The target was the bacterial 50S ribosomal protein L33, a component of the large ribosomal subunit. Its site consisted mostly of strands, with adjoining loops, and mixed aromatic side chains with lysines and arginines.

Target sequence: MIEFYDVKSRSKVKVPEANIVKKKTTRKTKSGATQTRYQFVAEYNGMKLFKFINEETFNKATDIKEGK

The binder was a 121-residue nanobody, starting from this sequence: ELQLVESGGGLVQAGGSLTVSCAASGFLGDIIFWGWSRQAPGKERELVAGIEFDGYILYADTVKGRFTISRDNAKNTLYLQMNSLKPEDTAMYYCARVDYDSSTGENKIYWGQGTQVTVSG

Computed backbone of the complex, before any changes:
């Protein structure tokens, strides 16, 4: 179970890992450097919930499917 | 610490238009979500509109086609343009924002105090 904040219900919710995908997003900053961000993404009550995580957490989450 | 201040609420006649604003100040994090919820008297607070970190915009079914959410990153301000207002849109409108602080690894939730929108008709 991974905890997300659900703005719709104004509460923290726990989502099973089977309903979560992990993603990474890479973009260039204003200075031209590469910035990489990592997320868990959950579907919950018809919404997508996003949670940013660090690289270590992303790599250790081997039981969570990687999304596009 | 991030602070959110809503403004622009007021009294407007049915069929009219109004824009509410939410100014963010303080901490500079990565925006995960920035949006609007509303609460009418005697009802539960409901999500109205929001912008996700990847730019995806969502609206509640009850406001689609009438409300437009936008943000100005230079002014660190979120807007909600409300057109074709109905008495049912009468509510306290709350700004909500979720930020990521990469230095602590925390995802943090912030709420404003709200701005009242009253639609008479």
């Amino acid at each position: 179970m991974i905890e997300f904040y659900d703005v719709k219900s104004r509460s923290k919710v726990k989502v099973p890992e089977a309903n979560i995908v992990k993603k990474k997003t890479t973009r260039k900053t204003k200075s031209g450097a590469t910035q990489t961000r990592y997320q868990f993404v959950a579907e919950y009550n018809g919404m997508k919930l996003f949670k940013f995580i660090n690289e270590e957490t992303f790599n250790k989450a081997t039981d969570i499917k990687e999304g596009k | 610490e991030l602070q959110l201040v809503e403004s622009g609420g007021g009294l407007v006649q049915a069929g009219g238009s109004l824009t509410v604003s939410c100014a963010a100040s303080g901490f500079l994090g990565d925006i995960i979500f920035w949006g609007w919820s509303r609460q009418a008297p005697g009802k539960e607070r409901e999500l109205v509109a929001g912008i996700e970190f990847d730019g995806y915009i969502l609206y509640a079914d009850t406001v689609k086609g009438r409300f437009t959410i936008s943000r100005d990153n230079a002014k660190n301000t979120l807007y909600l343009q409300m057109n074709s207002l109905k008495p049912e849109d009468t509510a306290m409108y709350y700004c909500a924002r979720v930020d990521y602080d990469s230095s602590t690894g925390e995802n943090k939730i912030y709420w404003g105090q709200g701005t009242q929108v009253t639609v008479s008709g």

All structures and changes in binding were computed predictions, not measurements. Residues are numbered sequentially along each chain, without an antibody scheme. Each candidate was made by mutating the incumbent, the best binder so far, and was compared with it.

The first candidate changed Phe53 to Leu in CDR2 and Gly105 to Asp in CDR3. Neither old residue had assignable contacts, because the starting binder could not be placed reliably on the target. With these mutations introduced, predicted affinity rose. Leu53 lay against target Phe50 and Phe52, while Asp105 grazed target Ile53 and Asn54. Either mutation could have helped, and both were carried forward.

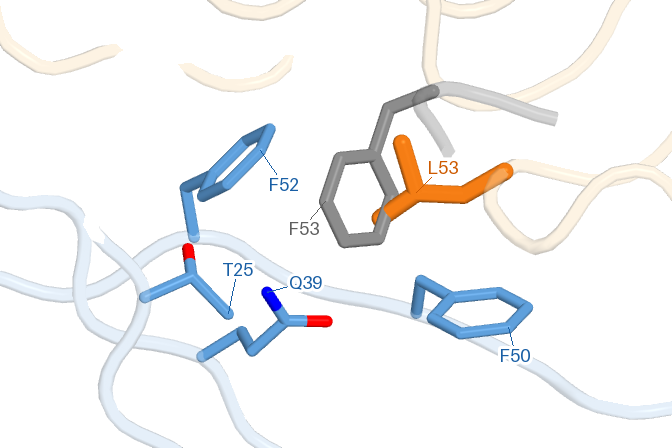
Phe53 to Leu near target Thr25, Gln39, Phe50 and Phe52, with the old side chain gray, the new one orange and target residues blue. Dashes in these pictures mark polar contacts in a single prediction; the text goes by what most predictions agree on, which may be fewer bonds.

Next came Leu53 to Phe and Leu58 to Tyr. Leu53 had rested on the two target phenylalanines, and Leu58 had only brushed target Met47. Tighter binding was computed, and this candidate became the incumbent. Phe53 reached target Thr25 and Gln39 as well as both rings, Tyr58 met target Lys8 and Met47, and binder Leu47 also gained contact with that methionine. The larger aromatic side chains probably covered the surface more fully.

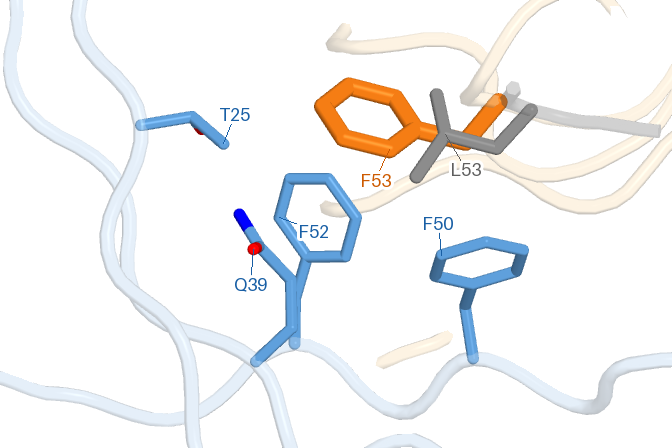
Leu53 to Phe near target Thr25, Gln39, Phe50 and Phe52.

The third candidate changed Asp30 to His in CDR1 and Asp54 to Trp. Asp30 had formed salt bridges with target Arg27 and Arg37 and touched target Phe52; Asp54 had paired with target Lys48 and touched target Phe50. This binder was predicted to engage far less tightly than the incumbent. It had no dependable pose, although removing two acidic partners of basic residues was a plausible cause.

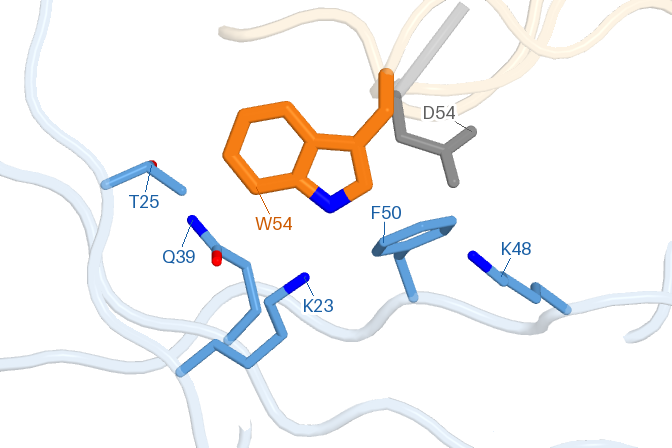
Asp54 to Trp, overlaid on the incumbent's pose, near target Lys48 and Phe50.

Phe33 to Met was paired with Asp105 to Leu. Phe33 had contacted target Val7, and Asp105 had hydrogen-bonded to target Asn54. In the prediction, this sequence bound much more loosely. Its placement was uncertain, but leucine's side chain could not have supplied that hydrogen bond.

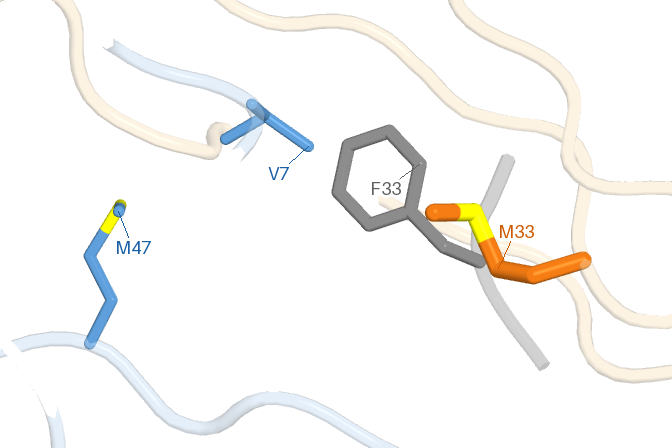
Phe33 to Met near target Val7 and Met47.

The fifth candidate combined Ile31 to Pro, Val98 to Leu and Ser102 to Glu. Ile31 had made no consistent contact, Val98 had grazed target Tyr5 and Val7, and Ser102 had scarcely reached target Arg37. Predicted affinity rose, and all three mutations were kept. Leu98 packed against target Tyr5 and Glu102 formed a salt bridge with target Arg37, while Pro31 found no regular partner. Longer side chains apparently closed gaps, though no mutation was tested alone.

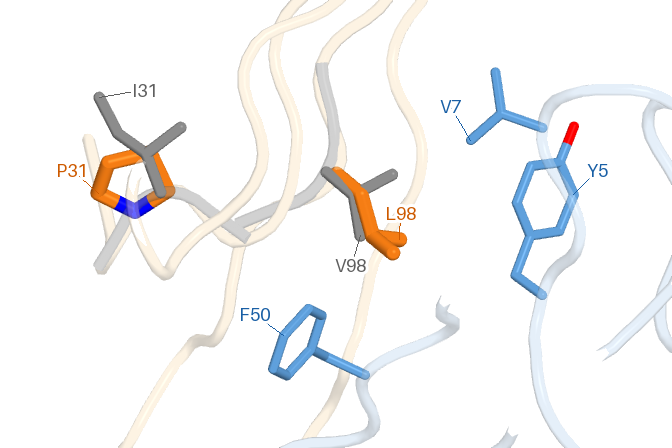
Val98 to Leu and Ile31 to Pro, with target Tyr5, Val7 and Phe50.

Glu102 to Ser then replaced the residue bridging to target Arg37. Computed binding was about the same, and the incumbent stayed, with Glu102. Serine only brushed the arginine, so the salt bridge seemed to add little, perhaps because its attraction was offset by the cost of shedding water.

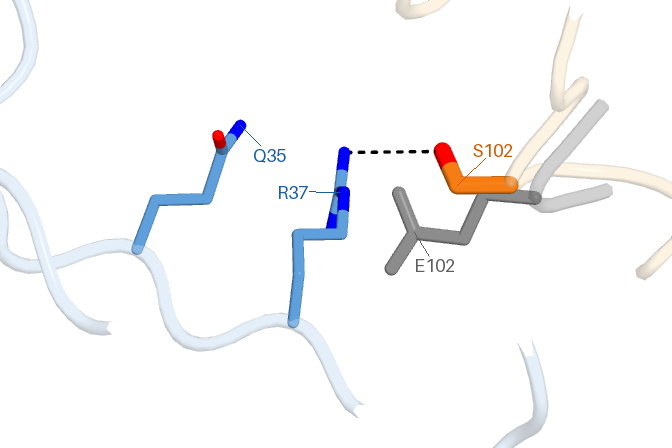
Glu102 to Ser near target Gln35 and Arg37.

The seventh candidate carried Phe33 to Met, Tyr58 to Trp and Ile109 to Leu. Phe33 had touched target Val7 and Met47, Tyr58 target Lys8, and Ile109 target Tyr5. This binder was expected to hold far less tightly than the incumbent. Leu109 reached target Tyr5 and Val7, but Met33 kept only the valine and Trp58 had no stable partner. Binder Ile32 and Glu52 left target Phe50, and binder Asp54 lost its salt bridge, suggesting a disturbance beyond the mutated positions.

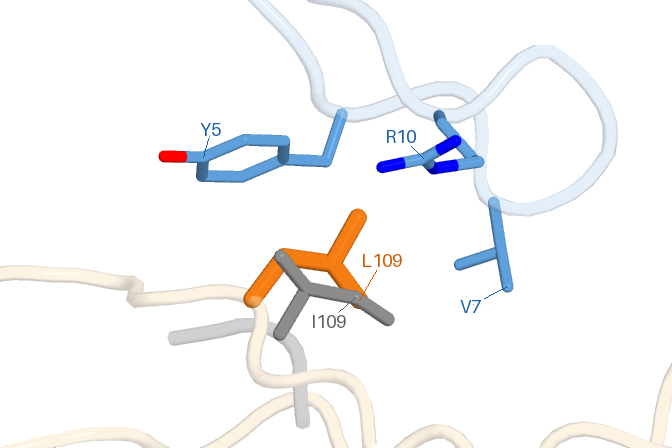
Ile109 to Leu near target Tyr5, Val7 and Arg10.

Ile32 to Gln came with Asp105 to Tyr. Ile32 had lain on target Phe50 and Phe52, and Asp105 had bonded to target Asn54. The sequence was modelled as binding much more loosely. Gln32 kept both ring contacts and added hydrogen bonds to the backbone of target Lys51 and Phe52. Tyr105 touched target Asn54 without bonding, and binder Phe53, Tyr58 and Tyr100 lost contacts. The new bonds apparently did not compensate.

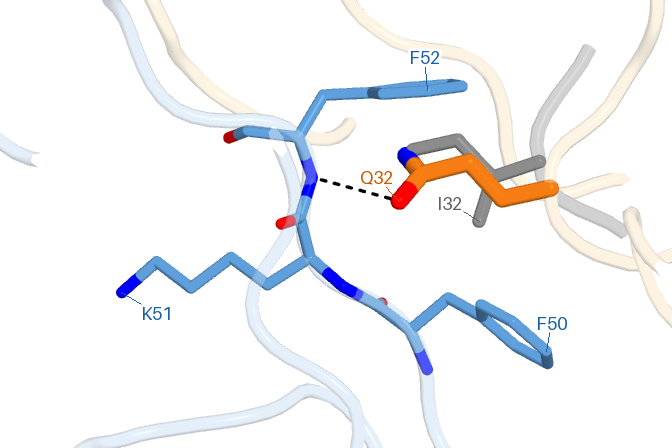
Ile32 to Gln near target Phe50, Lys51 and Phe52.

The ninth candidate changed Glu52 to Phe and Phe53 to Asp. Glu52 had rested on target Lys48 and Phe50, and Phe53 had spanned target Thr25, Gln39 and both phenylalanines. Predicted affinity fell sharply. The new phenylalanine touched only target Phe50, and Asp53 only target Phe52. A short, charged side chain was probably a poor cover for this aromatic patch.

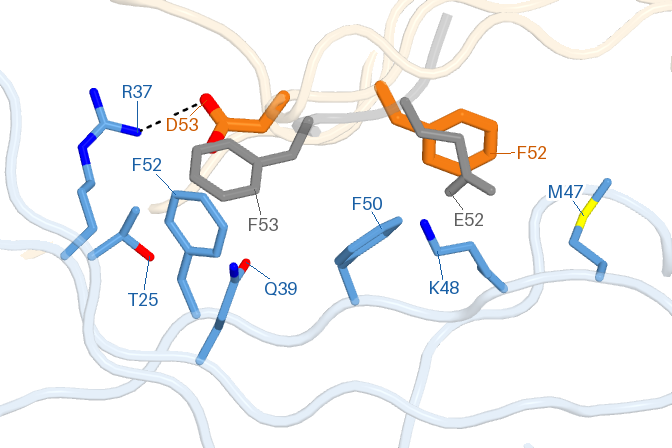
Phe53 to Asp and Glu52 to Phe near target Lys48, Phe50 and Phe52.

Phe53 to Asp was also combined with Asp105 to Asn, altering the residues on the aromatic patch and on target Asn54. Much weaker binding was computed. Asp53 touched both rings but missed target Thr25 and Gln39, Asn105 bonded to the backbone of target Asn54, and binder Tyr100 and Glu102 left target Arg37. Losing the ring at position 53 was again a likely contributor.

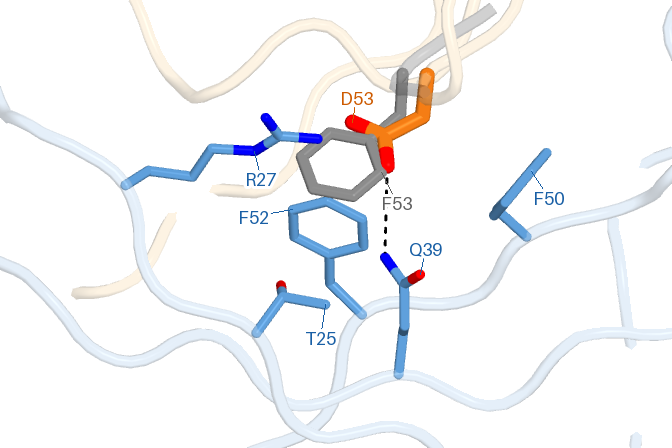
Phe53 to Asp near target Thr25, Gln39, Phe50 and Phe52.

Leu98 to Val and Ile109 to Leu altered two residues lying against target Tyr5. The resulting binder was predicted to engage far less tightly than the incumbent. Both replacements still touched the tyrosine, and binder Glu102 stopped packing against target Arg37. These contacts did not explain so large a loss.

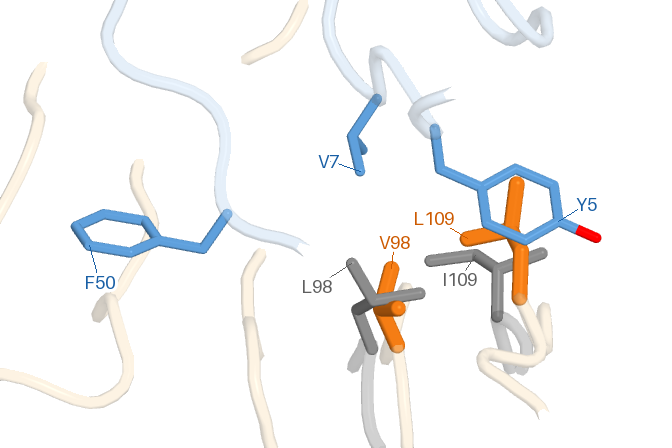
Ile109 to Leu and Leu98 to Val near target Tyr5, Val7 and Phe50.

The twelfth candidate changed Glu52 to Gln and Ile109 to Trp. Glu52 had contacted target Lys48 and Phe50, and Ile109 target Tyr5. As modelled, this sequence bound much more loosely. Gln52 stayed on target Phe50 and bonded to the backbone of target Lys48, while Trp109 stayed on the tyrosine. Binder Tyr100 and Asp105 gained contacts, but binder Asp30 lost its bridge to target Arg37, and binder Leu47 left target Lys8 and Met47. Added bulk or lost charge may have shifted the binder.

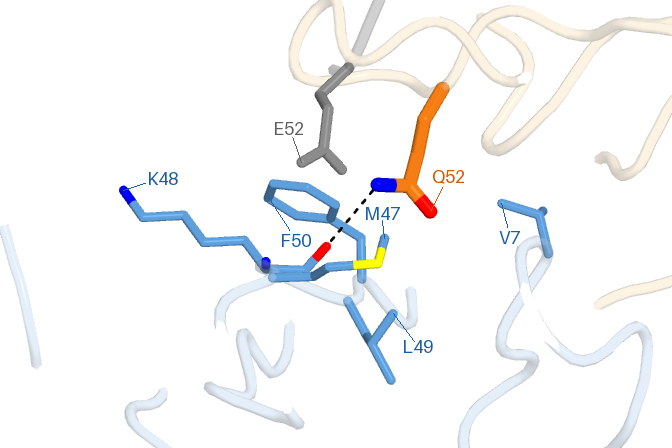
Glu52 to Gln near target Met47, Lys48 and Phe50.

Asn107 to Gln was tested alone. The asparagine had nestled against target Lys51 and Phe52, hydrogen-bonding to the latter's backbone. With this mutation introduced, predicted affinity fell. Gln107 kept the bond and the lysine contact but lost the packing against target Phe52, and binder Phe53 and Tyr100 also lost contacts. The extra methylene probably made the side chain too long.

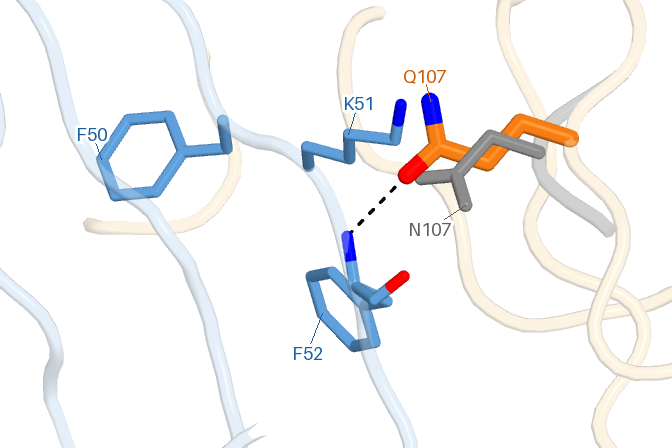
Asn107 to Gln near target Phe50, Lys51 and Phe52.

The next candidate combined Tyr58 to Gln, Asp105 to Val and Asn107 to Phe. The old residues had contacted target Lys8, target Asn54, and target Lys51 and Phe52, respectively. Far weaker binding was computed, with no reliable placement. Exchanging two hydrogen-bonding CDR3 side chains for nonpolar ones may have contributed.

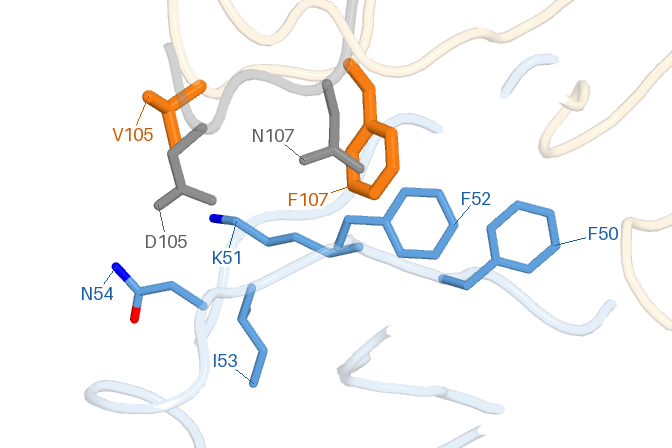
Asn107 to Phe and Asp105 to Val, with target Lys51, Phe52 and Asn54.

Asp105 to Asn and Asn107 to Glu replaced the same hydrogen-bond partners of target Asn54 and Phe52. This binder was expected to engage less tightly than the incumbent. Asn105 made no lasting contact, and Glu107 formed a salt bridge with target Lys51 but lacked the backbone bond. The new charge pair seemingly did not repay the lost bonds.

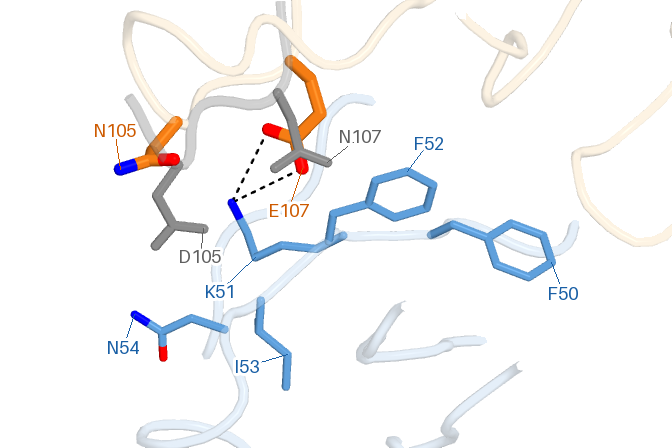
Asn107 to Glu and Asp105 to Asn, with target Lys51, Phe52 and Asn54.

The sixteenth candidate changed Asp30 to Gln and Tyr100 to Leu. Asp30 had bridged to target Arg27 and Arg37, and Tyr100 had leaned on target Arg37 and Phe52. The sequence was predicted to bind much more loosely. Gln30 merely grazed the target, Leu100 kept only target Phe52, and binder Asp105 lost its bond to target Asn54. The target's Arg37 had lost both an acidic and an aromatic partner, a likely part of the cost.

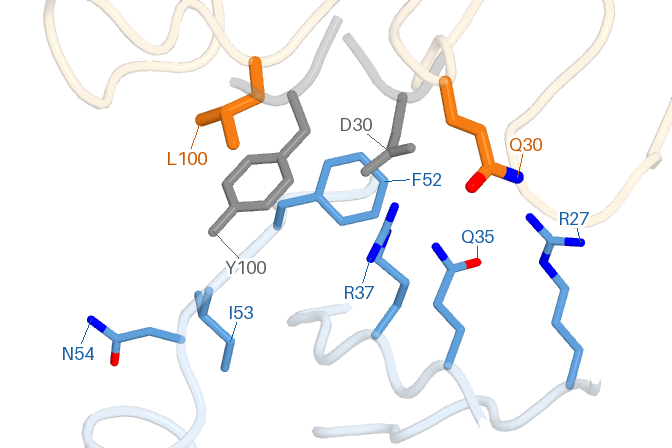
Tyr100 to Leu and Asp30 to Gln near target Arg27, Arg37 and Phe52.

Asn107 to Asp changed only the residue bonded to the backbone of target Phe52. Predicted affinity fell steeply. Asp107 just skimmed target Phe50, Lys51 and Phe52, and the bond was gone. Aspartate matches asparagine in size but lacks its hydrogen-bond donor, and it was perhaps too short to pair with the lysine as glutamate had.

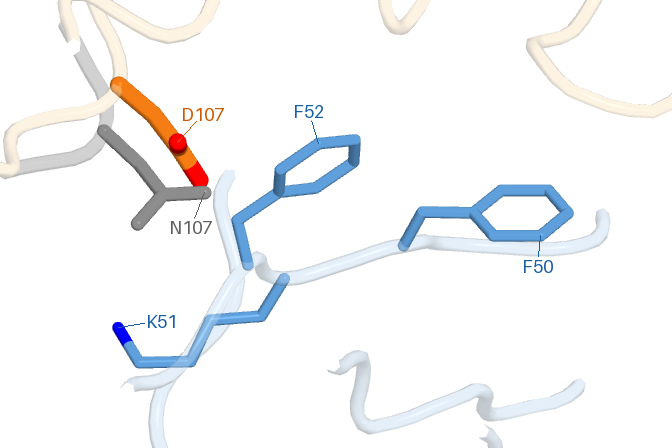
Asn107 to Asp near target Phe50, Lys51 and Phe52.

Pro31 to Ile altered a CDR1 residue with no consistent target contact. Tighter binding was computed, and this candidate became the incumbent. Ile31 had no regular partner either, but neighbouring binder Asp30 gained contact with target Phe52. The effect was probably indirect, through releasing proline's constraint on the loop.

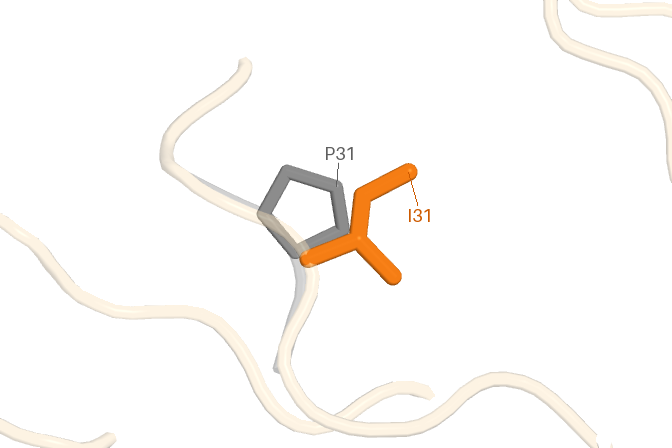
Pro31 to Ile, with no target residue near enough to be drawn.

Phe33 to Met was combined with Phe53 to Gln. Phe33 had touched target Val7 and Met47, and Phe53 target Thr25, Gln39, Phe50 and Phe52. This binder was predicted to engage far less tightly than the incumbent. Met33 retained only target Val7. Gln53 bonded to target Gln39 and touched target Phe50 but lost its other partners. The smaller side chains probably could not replace the broad faces of the rings.

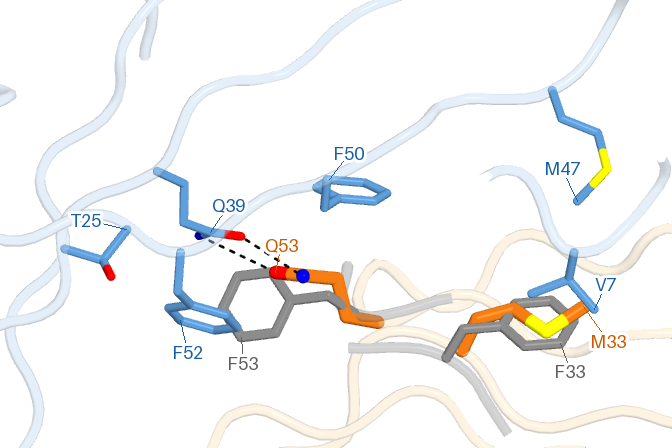
Phe53 to Gln and Phe33 to Met near target Val7, Gln39, Met47, Phe50 and Phe52.

The eighteenth candidate ranked best overall, with far tighter predicted binding than the start. Its net mutations were Leu58 to Tyr, Val98 to Leu, Ser102 to Glu and Gly105 to Asp.

Final sequence: ELQLVESGGGLVQAGGSLTVSCAASGFLGDIIFWGWSRQAPGKERELVAGIEFDGYIYYADTVKGRFTISRDNAKNTLYLQMNSLKPEDTAMYYCARLDYDESTDENKIYWGQGTQVTVSG

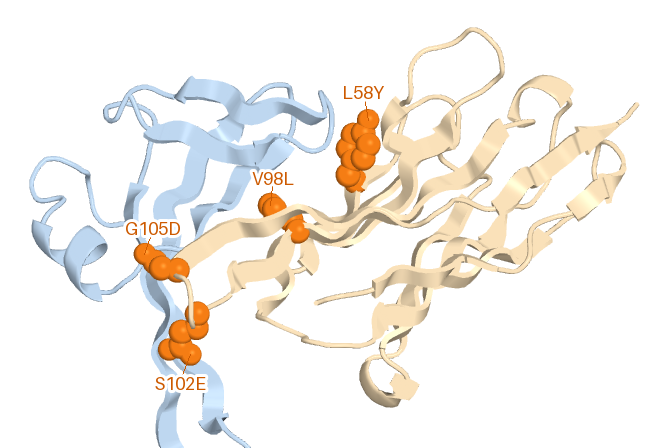
The final complex, with the target pale blue, the binder pale orange and side chains differing from the start as orange spheres.

The predictions favored a binder that covered target Phe50 and Phe52 with hydrophobic and aromatic side chains, here Ile32, Phe53 and Tyr100. They also favored rings at binder positions 33 and 58 over target Val7, Lys8 and Met47, and aliphatic Leu98 and Ile109 against target Tyr5. Around this packing, acidic binder residues faced basic ones, Asp30 at target Arg37 and Glu52 and Asp54 at target Lys48, although the salt bridge from binder Glu102 was dispensable. Short polar side chains supplied hydrogen bonds, binder Asp105 to target Asn54 and binder Asn107 to the backbone of target Phe52.

Single mutations argued against proline at binder position 31 and against lengthening Asn107 or making it acidic. The other preferences rested on combined mutations and were less certain. On that evidence, the predictions favored keeping the aromatic rings and the acids at 30, 52, 54 and 105, avoiding tryptophan at 54, 58 and 109, and not trading established packing for a new hydrogen bond or salt bridge.